Single mutations in a minibinder against L-rhamnose mutarotase

The target is L-rhamnose mutarotase from Alteromonadales.

Target sequence: MLKTHCLTLELNDDDELIALYEQYHQPGSVWPEVLVSIAGSGIEHMQIYRLGTLLVMVLQVNETFSFEAKALNDKNNPKVQEWERLMERFQKVASQDGETSKWQVMKPIFDLQNH

Starting binder sequence: SKEEIKKFEEAVEKIKTSEDAFEYAFDFMVKEGSSIIRTLIKAGYTLEQIKEFFKNNPDLLKFAAEFSLKVLKLKAAQ

Predicted complex (target, then binder):
């Protein structure tokens, strides 16, 4: 069974930057090094949604996934680090230490199956 | 097969120093339906383009192969 995580991130409020951010995430535009990192981390599905400047990422992961392992592998991948630096141009708050943790994990507060 | 997994594991250790190991590991991942290979195909790359990408980035093939090996070992343990 896949586990679901939701994360959030704020974009800079600039229509041209928002459009360019979305263009970078179109088929053929995401760097293959980034795709290999995602697929090799135990992520089965990843979707990003936007409402205004708010992004929500929905992850569905298998049992091989952990946030710590993903972060460590990305930190050791220069091309992924370059991609993350590029994405910082669009994002309202950038991490000062260059960590990939600028996406904030959302706290689950309700699951119907628990009731 | 357990014997195929062991042979794959041996190839993975030599990906960066042996062309034969590189070829074997890549071909094995394609045959086994690696999620990483499938992800790149869905992004619009051909197998020829994917192989060339990994030839230019052998550290990434090693990463991808190590992940595939981890998945295979977990399935074999069940």
């Amino acid at each position: 069974m896949l586990k679901t995580h939701c994360l959030t991130l704020e974009l800079n409020d600039d229509d041209e930057l928002i459009a360019l951010y979305e263009q970078y995430h179109q088929p053929g535009s995401v760097w293959p090094e980034v795709l290999v990192s995602i697929a090799g981390s135990g992520i089965e599905h990843m979707q990003i949604y936007r409402l205004g400047t708010l992004l929500v990422m929905v992850l569905q992961v298998n049992e091989t996934f952990s946030f710590e392992a993903k972060a460590l592998n990305d930190k050791n991948n220069p091309k992924v680090q370059e991609w993350e630096r590029l994405m910082e141009r669009f994002q309202k708050v950038a991490s000062q230490d260059g960590e990939t943790s600028k996406w904030q994990v959302m706290k689950p507060i309700f699951d119907l199956q628990n009731h | 097969s357990k014997e195929e997994i062991k042979k794959f594991e041996e190839a993975v250790e030599k990906i960066k120093t042996s062309e034969d190991a590189f070829e074997y590991a890549f071909d094995f991942m394609v045959k086994e339906g690696s999620s990483i290979i499938r992800t790149l195909i869905k992004a619009g790359y051909t197998l020829e383009q994917i192989k060339e990408f990994f030839k230019n980035n052998p550290d990434l093939l090693k990463f991808a192969a190590e992940f595939s090996l981890k998945v295979l070992k977990l399935k074999a343990a069940q």

All structures and outcomes described here are computed rather than measured, and real binding may differ.

Here the mutation of binder leucine 60 to phenylalanine is examined. Predicted binding is diminished by it. Leu60, in helix 5, rests against target Glu33, whereas the variant cannot be placed reliably on the target. The aromatic ring may be a poor fit for this spot.

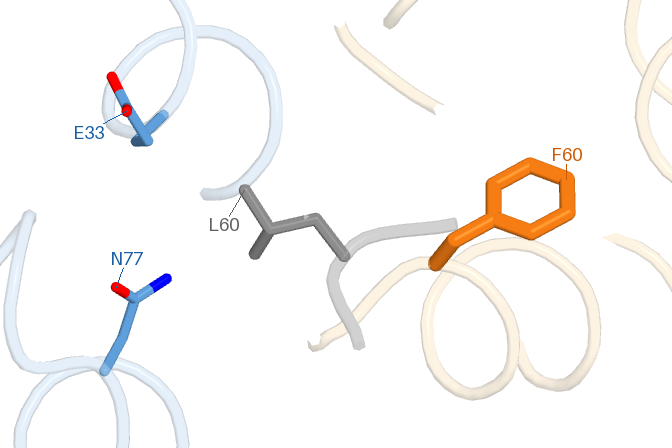
Leucine 60 to phenylalanine, superposed on the earlier pose, with the old side chain gray, the new one orange and target Glu33 and Asn77 blue. Each close-up shows one of several predicted models, with close polar atoms joined by dashes; the text follows the consensus of the predictions, so the two can differ.

The alanine 43 to leucine variant is expected to lose affinity relative to the starting design. Ala43, in helix 3, only grazes target Gly28 and Leu35. A longer side chain could in principle extend that contact, but the binding geometry becomes uncertain, perhaps because there is little room.

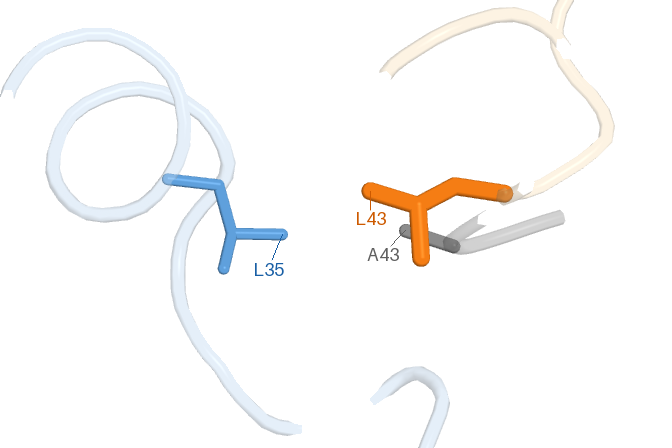
Alanine 43 to leucine, beside target Leu35.

With phenylalanine 63 changed to leucine, the modelled interface is likely worse than that of the starting design. Phe63, in helix 5, spans target Val36, Gly40 and Asn73. Leucine yields no dependable model of the complex, suggesting that it cannot replace the broad ring.

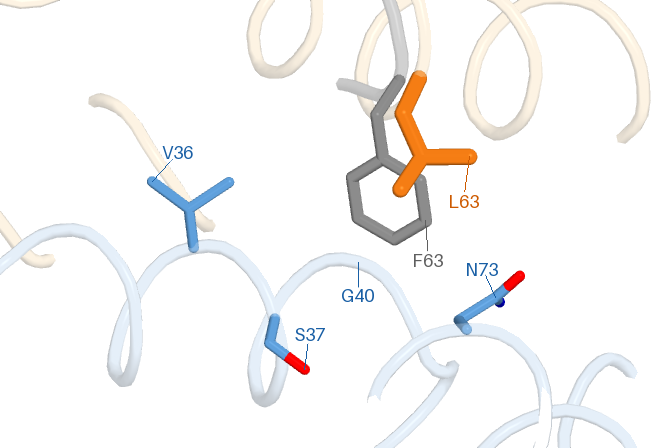
Phenylalanine 63 to leucine, superposed on the earlier pose, with target Val36, Ser37, Gly40 and Asn73.

Following mutation of isoleucine 36 to threonine, the binder is predicted to bind far more strongly. Ile36, in helix 3, touches target Val36, Ala39 and Gly40. Threonine keeps only the Val36 contact, but neighboring binder Ser35 gains a hydrogen bond to the backbone of target Ala39. The smaller side chain may let the helix settle more comfortably. This becomes the best design so far.

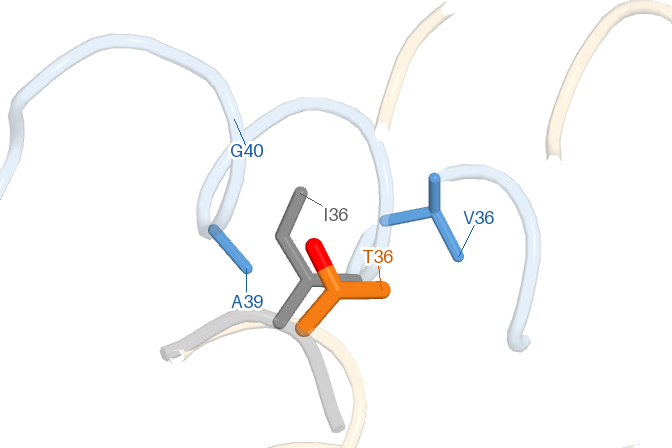
Isoleucine 36 to threonine, with target Val36, Ala39 and Gly40.

Phenylalanine 63 to leucine is next applied to the Thr36 design. Computed affinity worsens sharply. The ring that covers target Val36, Gly40 and Asn73 is removed, and the binder's placement is again unresolved. Thr36 apparently cannot compensate for its loss.

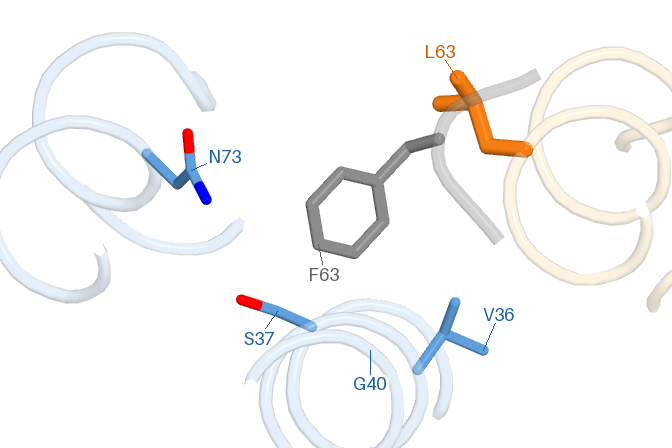
Phenylalanine 63 to leucine, with target Val36, Ser37, Gly40 and Asn73.

For the leucine 40 to phenylalanine variant, we expect much weaker binding than for the best design so far. Leu40, in helix 3, sits against the nonpolar patch of target Pro32, Leu35 and Val36. No convincing complex emerges with phenylalanine, which may be too bulky here.

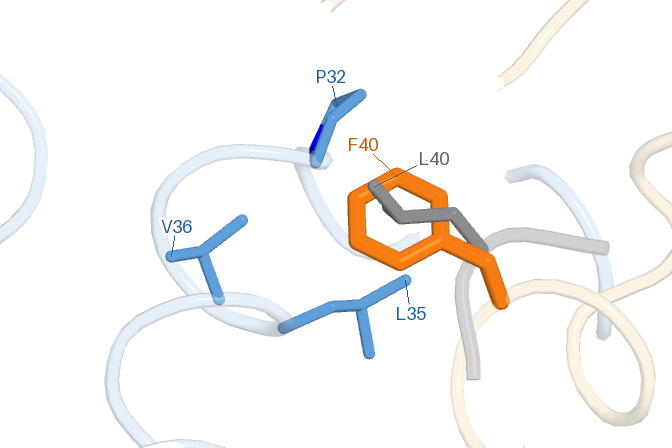
Leucine 40 to phenylalanine, with target Pro32, Leu35 and Val36.

Here leucine 60 to isoleucine is examined. Predicted binding is greatly diminished. Leucine contacts target Glu33, while its isomer leaves the binding mode uncertain. Together with the phenylalanine result, this suggests that side-chain shape matters at this position as well as hydrophobicity.

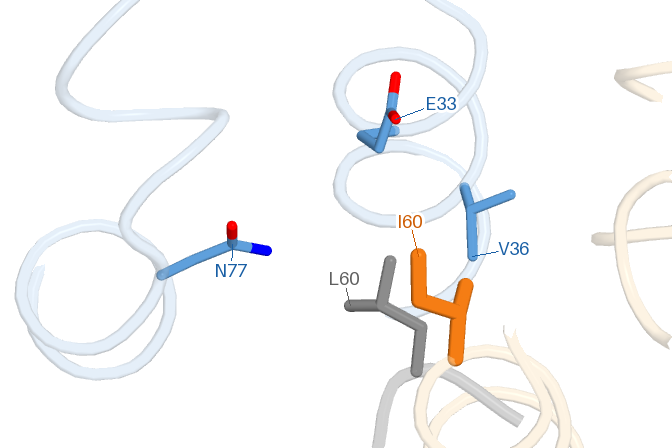
Leucine 60 to isoleucine, with target Glu33, Val36 and Asn77.

The phenylalanine 53 to aspartate variant is predicted to lose considerable affinity. Phe53, in helix 4, lies against target Pro32 and Glu33, and the variant has no well-defined position on the target. Aspartate probably both sacrifices nonpolar packing and brings a repelling negative charge near Glu33.

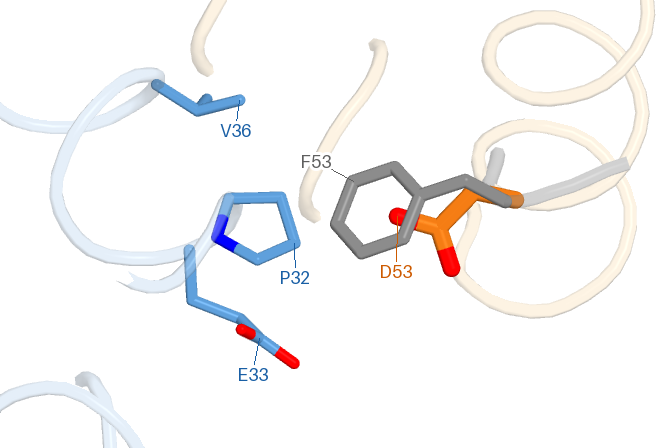
Phenylalanine 53 to aspartate, superposed on the earlier pose, with target Pro32, Glu33 and Val36.

With phenylalanine 53 changed to tryptophan, the modelled interface is likely far worse than that of the best design so far. Tryptophan retains target Pro32 and Glu33 and also reaches Val36, but binder Phe54 loses its own contact with that valine. The larger ring may displace a useful neighbor.

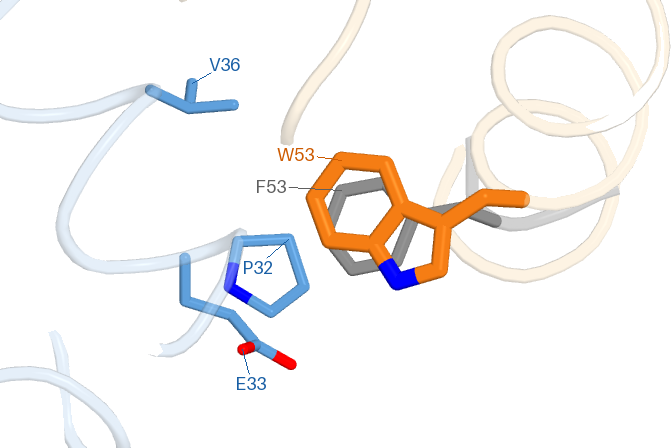
Phenylalanine 53 to tryptophan, with target Pro32, Glu33 and Val36.

Following mutation of phenylalanine 54 to tyrosine, the binder is expected to bind more weakly. Phe54, in helix 4, presses on target Val36, which tyrosine only brushes. Binder Thr36 gains contact with target Ala39, and binder Leu60 with target Val36, without making up the difference. The added hydroxyl may be hard to accommodate in nonpolar surroundings.

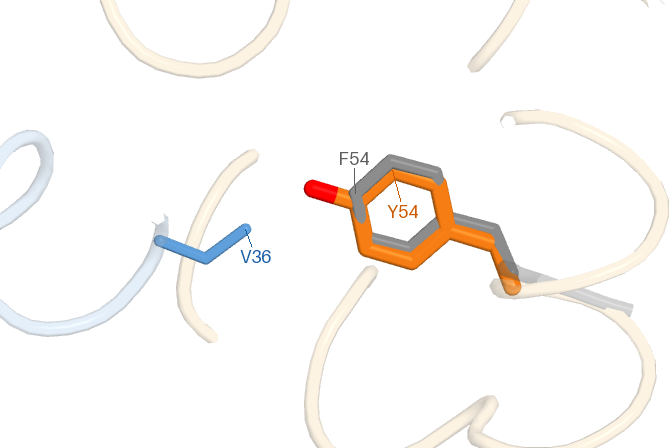
Phenylalanine 54 to tyrosine, beside target Val36.

The next mutation is serine 35 to leucine. Computed affinity improves. This helix 3 position trades its hydrogen bond to the backbone of target Ala39 for packing against Ala39, Gly42 and Glu44. Binder Arg38 also gains a salt bridge to target Glu44, and binder Phe67 reaches target Thr64. These additions plausibly outweigh the lost bond, and leucine is carried forward alongside Thr36.

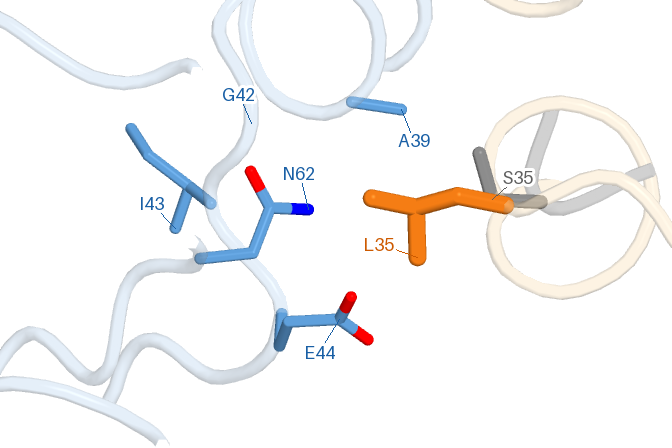
Serine 35 to leucine, with target Ala39, Gly42, Ile43, Glu44 and Asn62.

For the threonine 36 to isoleucine variant, which restores the starting residue, we expect far weaker binding than for the best design so far. Isoleucine again touches target Ala39 and Gly40 in addition to Val36, but the salt bridge from binder Arg38 to target Glu44 disappears. In both backgrounds the residue with more contacts fares worse, consistent with its bulk hindering its neighbors.

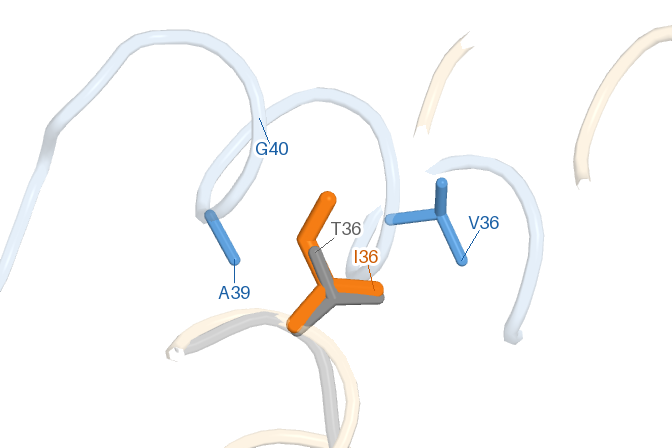
Threonine 36 to isoleucine, with target Val36, Ala39 and Gly40.

Here phenylalanine 22 to isoleucine is examined. Predicted binding is essentially unaffected. Neither residue at this helix 2 position makes lasting contact with the target. Elsewhere, binder Thr39 and Ala43 gain contact with target Leu35, and binder Tyr45 with target Gly28, while binder Thr36 and Leu40 lose target Val36. These shifts may cancel out, and Phe22 is retained.

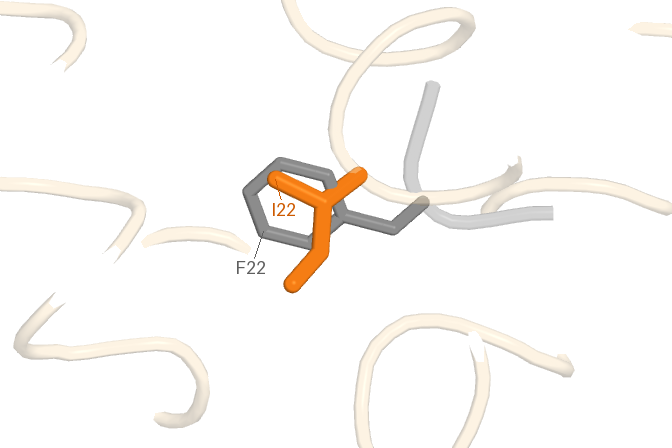
Phenylalanine 22 to isoleucine, with no target residue near enough to draw.

The binder's leucine 35 to valine variant is expected to lose substantial affinity. Leucine reaches target Ala39, Gly42 and Glu44, whereas valine touches only Ala39, and binder Arg38 loses its salt bridge to target Glu44. As serine also lacks that bridge, leucine's longer reach seems to support it.

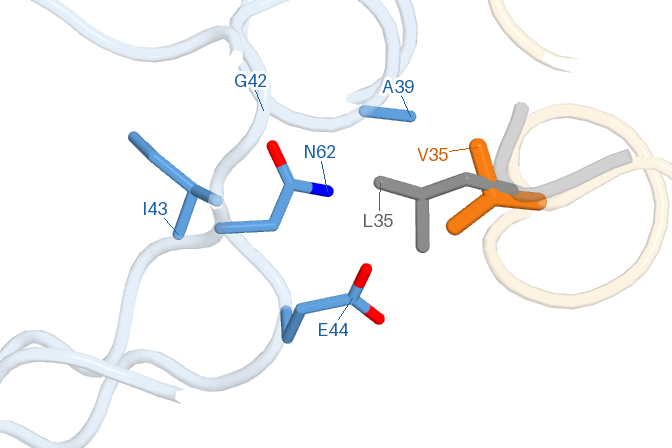
Binder leucine 35 to valine, with target Ala39, Gly42, Ile43, Glu44 and Asn62.

With threonine 39 changed to isoleucine, the modelled interface is likely much worse than that of the best design so far. Thr39, in helix 3, contacts target Ala39. Isoleucine keeps this contact and adds target Leu35, so the contacts do not explain the decline.

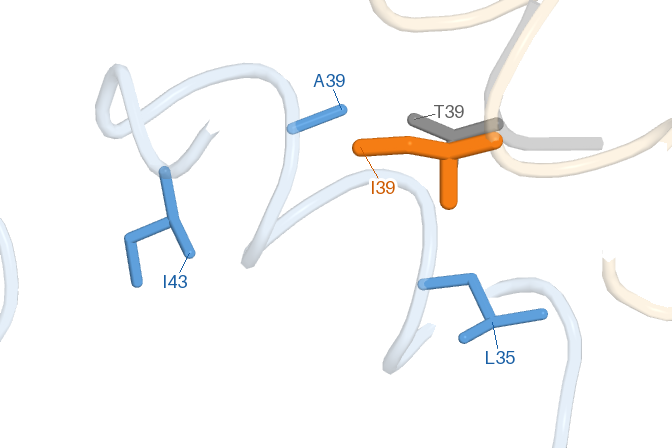
Threonine 39 to isoleucine, with target Leu35, Ala39 and Ile43.

Following mutation of phenylalanine 67 to asparagine, the binder is predicted to bind more strongly. Phe67, in helix 5, covers target Gly40, Gly42 and Thr64. Asparagine still rests on Gly40 and forms hydrogen bonds to its backbone and to Thr64, although binder Leu40 loses contact with target Pro32. Glycine leaves the backbone accessible, so a small amide may suit this surface better than a ring. Asn67 joins the mutations carried forward.

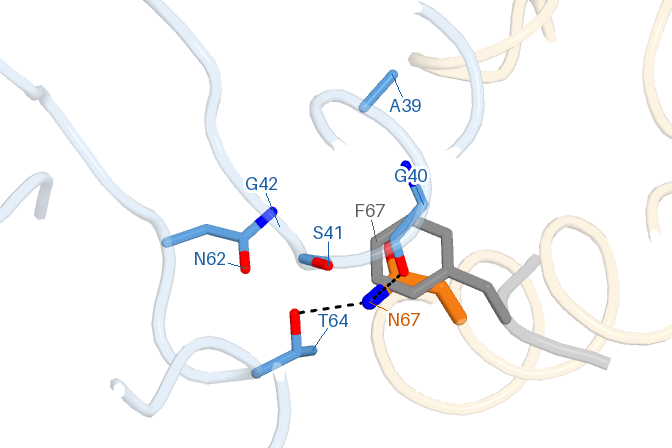
Phenylalanine 67 to asparagine, with target residues including Gly40, Gly42 and Thr64.

The next mutation is threonine 39 to tryptophan. Computed affinity worsens. Packing against target Ala39 gives way to a hydrogen bond with the backbone of target Glu44, while binder Leu40 regains target Pro32 and binder Phe63 adds target Ser37. The contacts again offer no clear explanation, and neither does size alone, since the smaller isoleucine costs more.

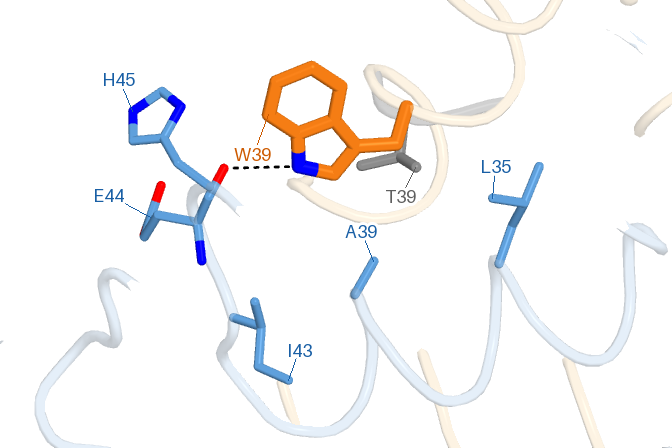
Threonine 39 to tryptophan, with target Leu35, Ala39, Ile43, Glu44 and His45.

For the lysine 2 to leucine variant, we expect binding on par with that of the best design so far. Position 2 lies in helix 1, and neither side chain engages the target consistently, which probably accounts for the neutral result. Lys2 is kept.

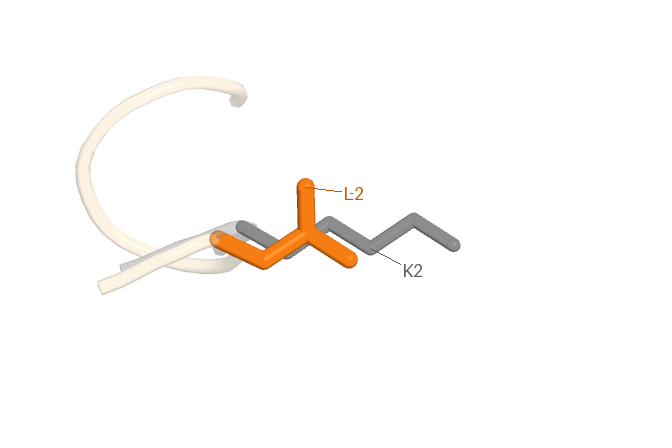
Lysine 2 to leucine, with no target residue near enough to draw.

Here phenylalanine 63 to aspartate is examined. Predicted binding is severely diminished. Aspartate maintains none of the ring's contacts with target Val36, Gly40 and Asn73, and binder Leu60 loses target Glu33. As with leucine at position 63, the result suggests that this patch needs a broad nonpolar face.

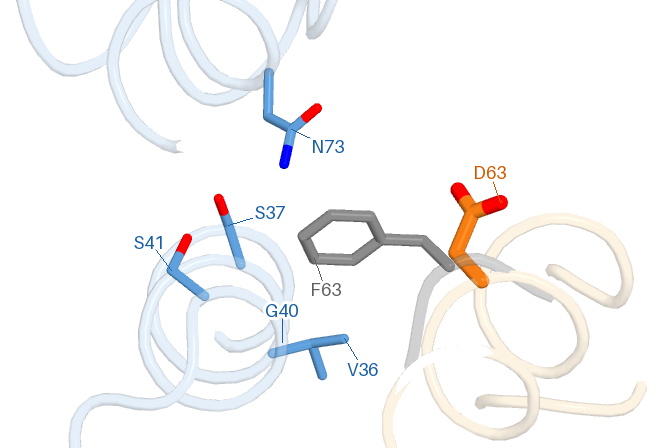
Phenylalanine 63 to aspartate, with target Val36, Ser37, Gly40, Ser41 and Asn73.

The best design overall combines serine 35 to leucine, isoleucine 36 to threonine and phenylalanine 67 to asparagine. Its interface is modelled with confidence, and it is predicted to bind far better than the starting design.

Final binder sequence: SKEEIKKFEEAVEKIKTSEDAFEYAFDFMVKEGSLTIRTLIKAGYTLEQIKEFFKNNPDLLKFAAENSLKVLKLKAAQ

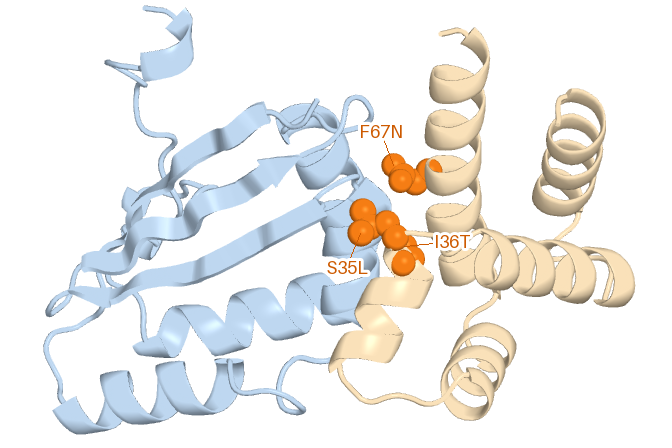
The final complex, with the target pale blue, the binder pale orange and the side chains that differ from the start as orange spheres.

The predictions favor a binder that covers the target's helical surface from Pro32 to Gly40 with closely fitted, largely nonpolar side chains. Binder Phe63 supplies a ring over target Val36, Gly40 and Asn73, and binder Leu40 and Phe54 converge on the same valine. Binder Tyr45, Phe53 and Leu60 between them cover target Pro32 and Glu33. At binder positions 36 and 39, the modestly sized threonine is preferred to the alternatives examined.

Toward target Gly42, Glu44 and Thr64, the predictions favor a mixture of packing and polar pairing. Leucine at binder position 35 provides reach, binder Arg38 pairs with target Glu44, and binder Asn67 forms hydrogen bonds to target Thr64 and the Gly40 backbone.

The predictions disfavor aspartate at binder positions 53 and 63, leucine at 63, valine at 35, isoleucine at 60, and the larger side chains tried at 36, 39, 40, 43, 53, 54 and 60. Additional contacts at one position are not enough to improve predicted binding, and the favored side chains appear to be those that fit while letting their neighbors engage the target.